An antibody Fv against an XRE family transcriptional regulator

The target was an XRE family transcriptional regulator from Verrucomicrobiota, or possibly one domain of it.

Target sequence: MNDEFVAEGKLAGLAKKFRTASGKTRAQSARDMGIKQPSIFHAEESPELTFVKLRKRMIEAYSGYRVEGPFYRLVEK

Starting Fv: VH: QVQLQESGGDLVKPGGSLRLSCAASGFTFSRYSMNWVRQAPGKGLEWLSSISGRILFINYADSVKGRFTISRDNAKNSLYLQMNSLRAEDTAVYYCAREKEQFLFDQILKYWGQGTLVTVSS VL: QSALTQPPSASGSPGQSVTISCTGTSSDVRYYFDVSWYQQHPGKAPKLMIYEDSKRPSGVPDRFSGSKSGNTASLTVSGLQAEDEADYFCSSDDNSLNVVFGGGTKLTVL

Predicted starting complex, target first:
Amino acid sequence: MNDEFVAEGKLAGLAKKFRTASGKTRAQSARDMGIKQPSIFHAEESPELTFVKLRKRMIEAYSGYRVEGPFYRLVEK
Amino acid sequence: QVQLQESGGDLVKPGGSLRLSCAASGFTFSRYSMNWVRQAPGKGLEWLSSISGRILFINYADSVKGRFTISRDNAKNSLYLQMNSLRAEDTAVYYCAREKEQFLFDQILKYWGQGTLVTVSS
Amino acid sequence: QSALTQPPSASGSPGQSVTISCTGTSSDVRYYFDVSWYQQHPGKAPKLMIYEDSKRPSGVPDRFSGSKSGNTASLTVSGLQAEDEADYFCSSDDNSLNVVFGGGTKLTVL
């Protein structure tokens, strides 16, 4: 397997990491995505807010990865 | 039985270099993210770096970025920390730690080695 | 320098409960991030006691419990025993994939 899983709470930090590594500012990223700059800010800085789709878009746009999920693991009691 | 054993701690002069190793056993090493954490004598814990199992994600604390390099050799079940430009404040016990779940990058440090002492002194 | 503030010490008598607090003090460590707790006996490596604010790994007794409200997380040790005397560290992430530890709390059993 050549893929890895990340905790959903890490998506915000990963989006920020890959955007920064690509040399894009938040303003440039907002233009790339066709959205408002505060949405980029919240997607990166507020992992508790519902920005999963935008975080995935940013990761896919600024890295070589596709993001699949969410998935859940069922564990016996 | 998950086991992690650090080695390579030594006395070194300021400006010097040192390479730490962490030998892993009892689990499929390549499936787990690994971390380095240090503790200065009588002080608290300081996270230094994470590296994912497939080396897709590498992160450093600002205090060591540019001076320390984390790496792993999955064929040898070994984690490394190359430390350059050492300073007196780098004096600490250095721990390697394995994250909780295979295949998952979560930075929850479930298994720890016993540590190796690095002393940076003139 | 830690963005998570813990009291430097806490104490209780055997059989009692003690709560250790962990408060975020910067915008990079907010009440929205998951908190873990680690126990460290002298000369030993840390041991994970709580993750995701309140979950216990297998083998950690249920007298250790975690909670979080606002930007403050709490570790509660009930039924205090002599072996609980140790240092306790909280940890959380920031938005740059760094792990941040609190300064630690020395728990003394009287």

Numbering is sequential along each chain; H: and L: mark the binder's heavy and light chains, and unprefixed residues are the target's. Nothing was assayed, and all structures and effects on binding are computed predictions.

The site comprised an N-terminal loop around Glu4, Phe5 and Val6, the helix carrying Lys10, Leu14, Lys16, Lys17 and Phe18, and patches at Pro47, Tyr65 and Arg73. Initially, CDR-H2 and CDR-H3 contacted both loop and helix, CDR-L3 lay against the helix, and CDR-L1 reached Pro47. Each variant was compared with the template, meaning the best design so far.

Within the binder, the H:Phe103Ile and L:Ser96Asn swaps increased predicted affinity. In CDR-H3, H:Ile103 still rested on Phe5, though without the earlier backbone hydrogen bond, and in CDR-L3, L:Asn96 took over the serine's bond to Lys16. H:Phe105 gained Leu14, while the H:Gly53 bond to Glu4 and the H:Glu101 salt bridge to Arg73 disappeared. These mixed changes did not clearly explain the gain. This variant became the template.

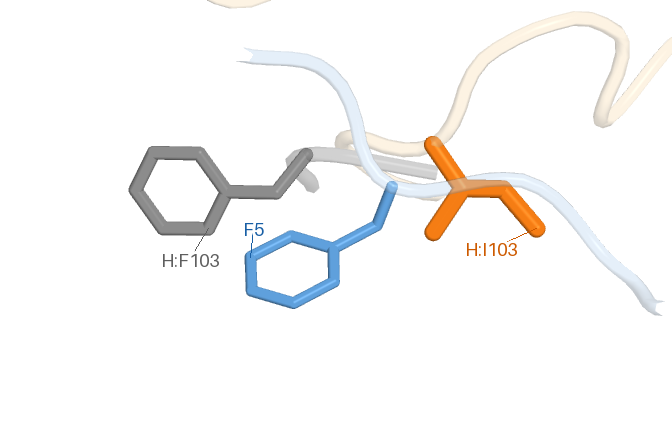
H:Phe103Ile beside Phe5, with the old side chain gray, the new one orange and target residues blue. Throughout, dashed lines are the polar contacts of just the one model drawn; the discussion ignores those that don't recur across predictions.

The thing to know about H:Ile103Thr with H:Phe105Tyr is that they greatly weakened the predicted interaction. No reliable pose emerged, so new contacts could not be read. The original side chains had covered Phe5, Lys10 and Leu14, and adding hydroxyls may have suited that largely nonpolar surface poorly.

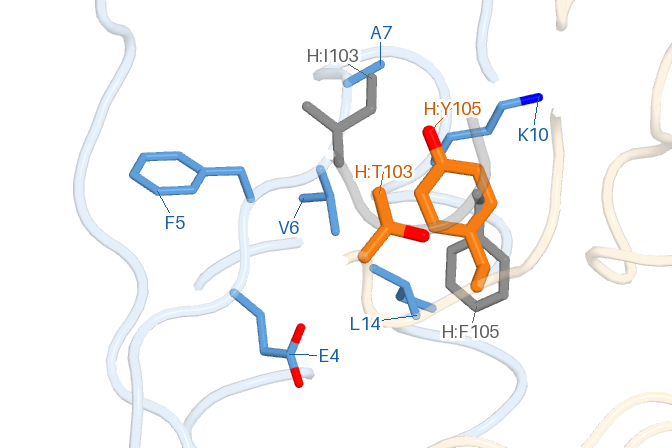
H:Ile103Thr and H:Phe105Tyr with Glu4, Phe5, Val6, Ala7, Lys10 and Leu14.

The verdict on H:Ile55Leu with H:Ile103Phe was essentially unchanged predicted binding. In CDR-H2, H:Ile55 had lain against Asn2, Asp3, Glu4 and Tyr65, its backbone bonded to Glu4; the leucine only grazed Glu4. New Glu4 contacts from H:Ser52, H:Gly53 and H:Arg54 perhaps compensated, and H:Phe103 covered Phe5 as isoleucine had. The template stayed.

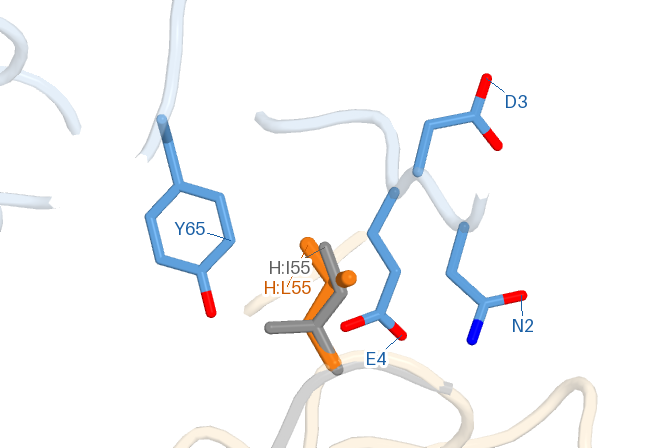
H:Ile55Leu with Asn2, Asp3, Glu4 and Tyr65.

Together, H:Phe57Arg and L:Tyr31Phe sharply decreased predicted affinity. H:Arg57 kept Phe18 but lost Leu14, putting a charge on a hydrophobic patch near Lys17, probably an uncomfortable setting. In CDR-L1, L:Phe31 no longer held the tyrosine's contacts with Pro47 and Glu48. H:Arg54 also lost its salt bridge to Asp3 and backbone bond to Glu4.

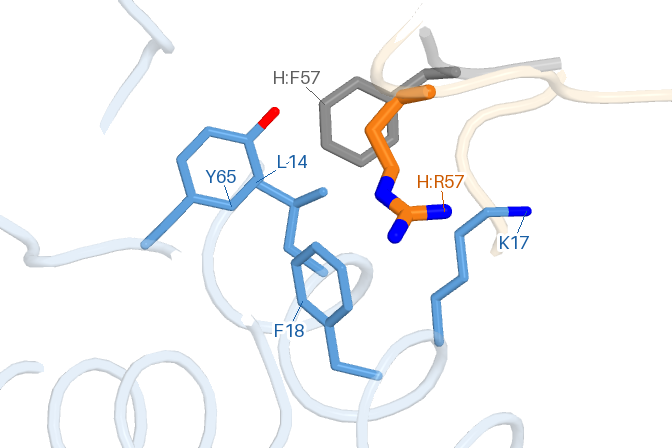
H:Phe57Arg with Leu14, Lys17, Phe18 and Tyr65.

H:Gln107Pro with L:Tyr32Lys left the modelled interaction about where it was. Proline gave up the glutamine's hydrogen bond to Lys10, while L:Lys32 leaned on Pro47 as the tyrosine had, presumably through its aliphatic stem. The H:Glu101 salt bridge to Arg73 returned, possibly offsetting the loss, and H:Ile103 shifted from Phe5 to Val6. Neither swap was kept.

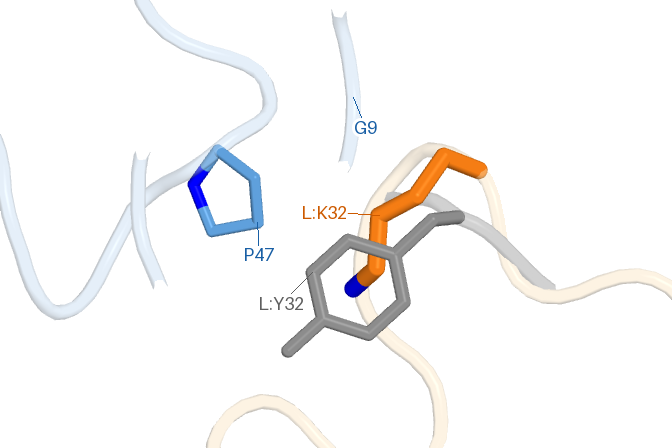
L:Tyr32Lys with Gly9 and Pro47.

For L:Tyr31Ser with L:Asn96Ala, the verdict was reduced predicted binding. L:Ser31 lacked the tyrosine's reach to Pro47 and Glu48, and L:Ala96 had no side-chain acceptor for Lys16. Neither made a lasting contact, and either loss could have been responsible.

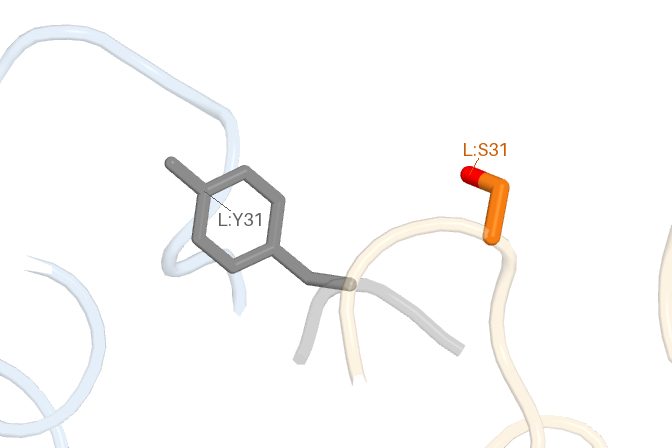
L:Tyr31Ser, with the old binder laid onto the new pose and no target residue near enough to draw.

Within CDR-H3, H:Glu101Gly and H:Phe105Gly decreased the computed affinity. H:Glu101 had no persistent contact in this template, nor did its replacement. Removing the H:Phe105 ring, however, uncovered Leu14 and left only a glancing contact with Lys10, and H:Leu104 came off Val6. Lost hydrophobic burial seemed a likely cause, though two glycines could also have loosened the loop.

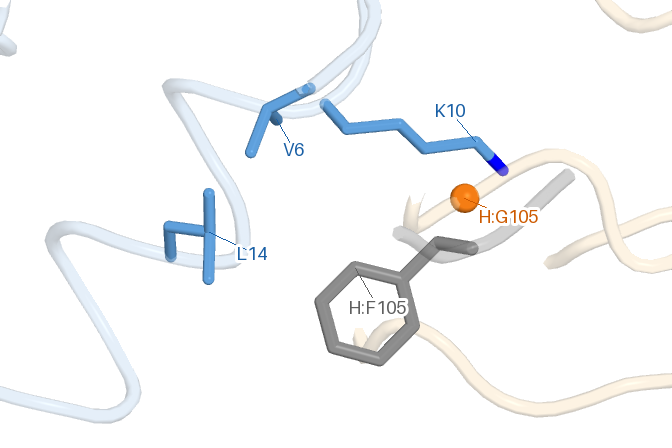
H:Phe105Gly with Val6, Lys10 and Leu14.

The thing about H:Leu104Ala with L:Asn96Gly was that they severely weakened the predicted interaction. H:Ala104 retained the backbone hydrogen bond with Phe5 but was too short to cover Glu4 and Val6, and L:Gly96 lost Lys16. H:Ile55 also lost Asn2, Asp3 and its bond to Glu4, with nearby residues picking up those partners. Backbone pairing alone was apparently insufficient.

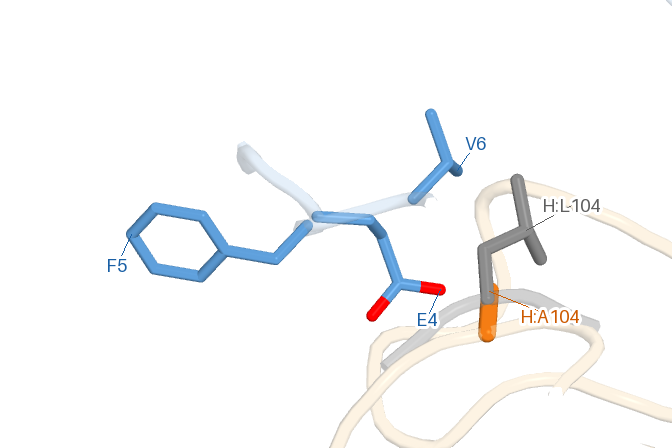
H:Leu104Ala with Glu4, Phe5 and Val6.

The verdict on H:Ile55Leu with H:Leu104Ile was improved predicted binding. This time H:Leu55 preserved the isoleucine's contacts with Asn2, Asp3, Glu4 and Tyr65. H:Ile104 likewise kept Glu4, Val6 and the backbone pairing with Phe5. The unchanged contacts offered no explanation, although beta-branched isoleucine may have favored an extended backbone there. Both swaps entered the template.

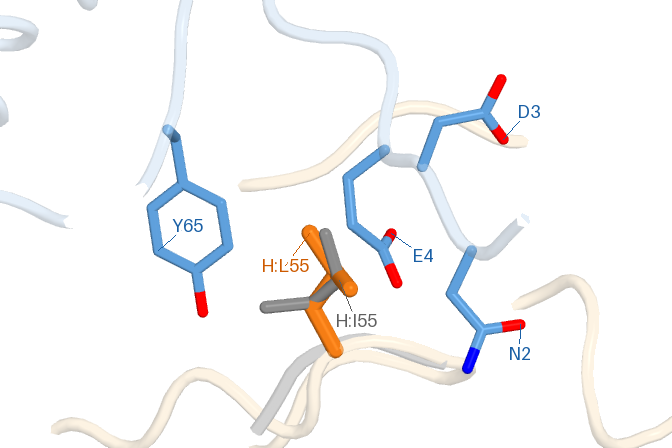
H:Ile55Leu beside Asn2, Asp3, Glu4 and Tyr65.

Introducing H:Leu55Trp and L:Leu97Arg greatly decreased predicted affinity, and the complex could not be modelled with confidence. H:Leu55 had fitted between the N-terminal loop and Tyr65, where tryptophan may have been too bulky. L:Leu97 had lain over Lys10, Gly13 and Leu14, where arginine would bring positive charge to an already lysine-rich helix.

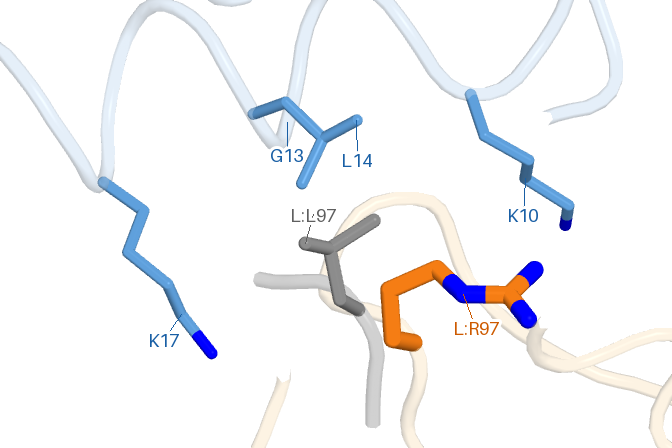
L:Leu97Arg with Lys10, Gly13, Leu14 and Lys17.

What stood out about H:Ile104Asn with L:Tyr32Ser was a much weaker predicted interaction. H:Asn104 kept the backbone pairing and added hydrogen bonds to Glu4 and the Phe5 backbone, but gave up the packing against Glu4 and Val6. L:Ser32 lost Glu48 and scarcely reached Pro47, while H:Phe105 lost its packing on Lys10 and Leu14. The extra polar bonds seemed a poor exchange for buried surface.

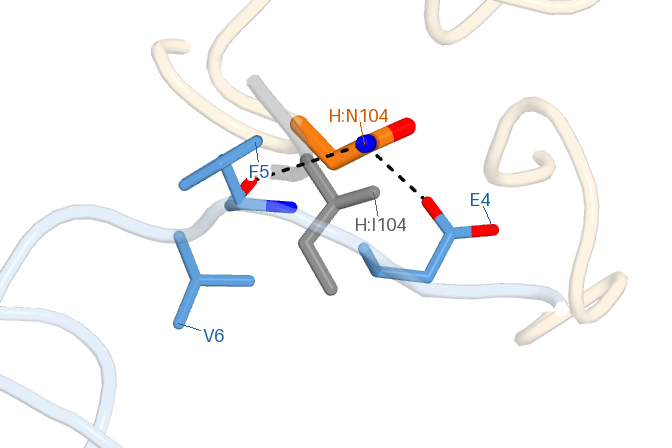
H:Ile104Asn with Glu4, Phe5 and Val6.

On H:Phe57Trp with H:Phe105Tyr, the verdict was greatly reduced predicted binding. H:Trp57 kept Phe18 and Tyr65, adding Leu14 and a hydrogen bond to Tyr65, and H:Tyr105 preserved the contacts with Lys10 and Leu14. The contacts did not account for the drop. Crowding or a buried hydroxyl were possibilities, and both variants carrying H:Tyr105 fared badly, though it was never tested alone.

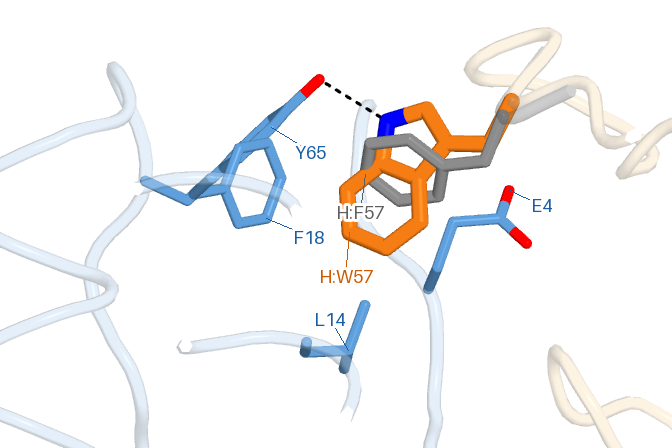
H:Phe57Trp with Glu4, Leu14, Phe18 and Tyr65.

The H:Ile104Leu and L:Leu97Ile pair decreased modelled affinity. H:Leu104 made the same contacts as isoleucine, whereas L:Ile97 kept Gly13 and Leu14 but traded Lys10 for Lys17. H:Phe105 lost its packing against Lys10 and Leu14, and H:Ile58 its backbone bond to Lys17. Even these isomer exchanges appeared to unsettle the fit along the helix.

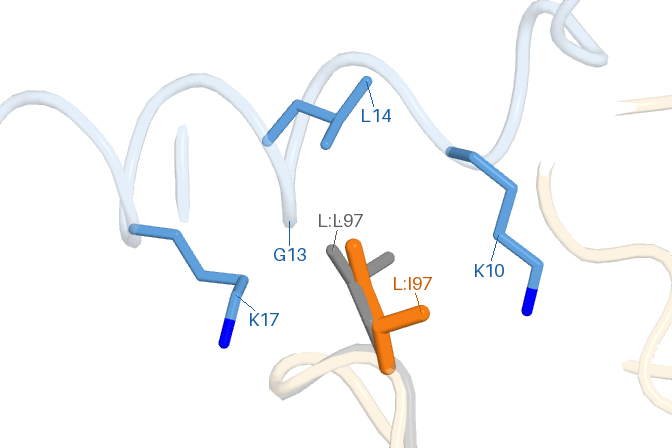
L:Leu97Ile with Lys10, Gly13, Leu14 and Lys17.

The thing to know about H:Phe57Leu with H:Glu99Ala is that they strengthened the predicted interaction. H:Leu57 covered Phe18 and Tyr65 with less bulk, while CDR-H3 position 99 had no stable target contact before or after. H:Phe105 shifted its packing from Lys10 to Lys17, and the L:Asn95 backbone gained a bond to Lys16. The Fv may have settled better against the helix, though neither swap could be credited alone. This became the template.

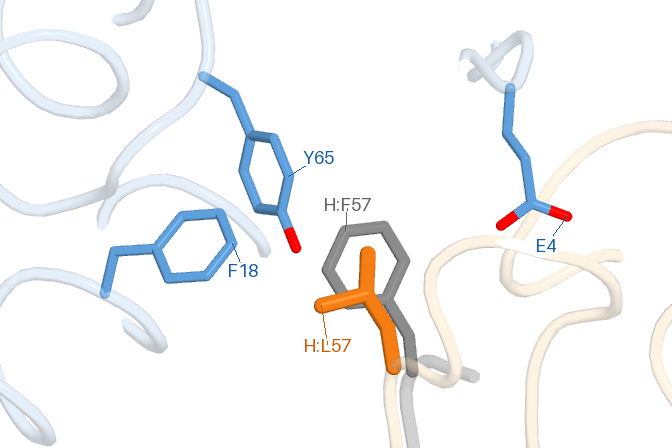
H:Phe57Leu with Glu4, Phe18 and Tyr65.

The verdict on H:Leu55Tyr with L:Leu97Asn was sharply reduced predicted binding. H:Tyr55 retained Glu4 and Tyr65 but lost Asn2. L:Asn97 stayed on Lys10 and bonded to its backbone, but abandoned Gly13, Leu14 and Lys17. Hydrogen bonds from H:Phe105 to Lys10 and from L:Asn95 to Lys16 and Glu44 also vanished, suggesting that the helix needed nonpolar cover here.

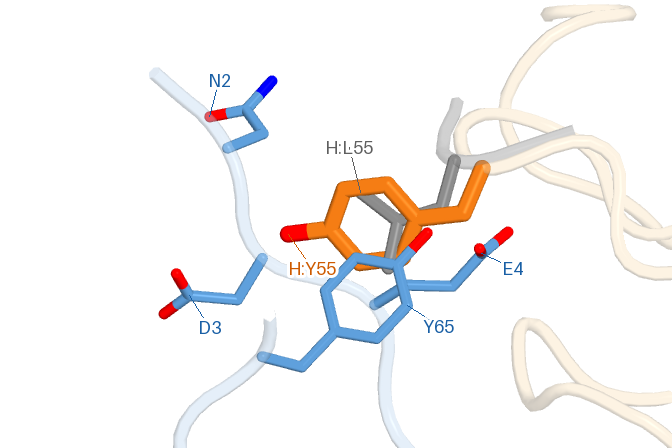
H:Leu55Tyr with Asn2, Asp3, Glu4 and Tyr65.

The best design was therefore the template carrying H:Ile55Leu, H:Phe57Leu, H:Glu99Ala, H:Phe103Ile, H:Leu104Ile and L:Ser96Asn. Its interface was confidently modelled, and its predicted binding was far better than that of the starting Fv.

Final Fv: VH: QVQLQESGGDLVKPGGSLRLSCAASGFTFSRYSMNWVRQAPGKGLEWLSSISGRLLLINYADSVKGRFTISRDNAKNSLYLQMNSLRAEDTAVYYCARAKEQIIFDQILKYWGQGTLVTVSS VL: QSALTQPPSASGSPGQSVTISCTGTSSDVRYYFDVSWYQQHPGKAPKLMIYEDSKRPSGVPDRFSGSKSGNTASLTVSGLQAEDEADYFCSSDDNNLNVVFGGGTKLTVL

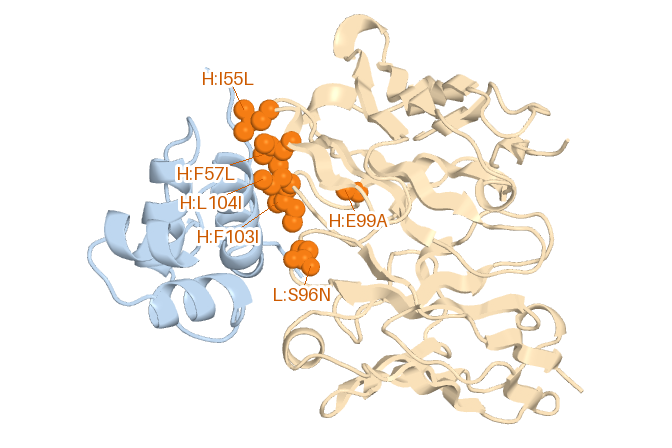
The whole final complex, with the target pale blue, the binder pale orange and side chains differing from the start as orange spheres.

For this target, the predictions favored medium-sized aliphatic side chains at the core: H:Leu55 against Asn2, Glu4 and Tyr65, H:Leu57 on Phe18 and Tyr65, H:Ile104 over Glu4 and Val6 with its backbone paired to Phe5, and L:Leu97 along the helix. H:Phe105 supplied a ring over Leu14, while H:103 tolerated isoleucine or phenylalanine against Phe5. Around this core, the favored design held Glu4 with CDR-H2 hydrogen bonds, gave Lys10 and Lys16 polar partners in L:Asp93 and L:Asn96, and retained the tyrosines at L:31 and L:32, near Pro47.

Because swaps always came in pairs, the cautions are inferences. The predictions argued against large aromatics at H:55, arginine or tryptophan at H:57, small or polar residues at H:104, tyrosine or glycine at H:105, and replacing L:Leu97, especially with a polar or positive side chain. New hydrogen bonds did not rescue variants that gave up hydrophobic packing.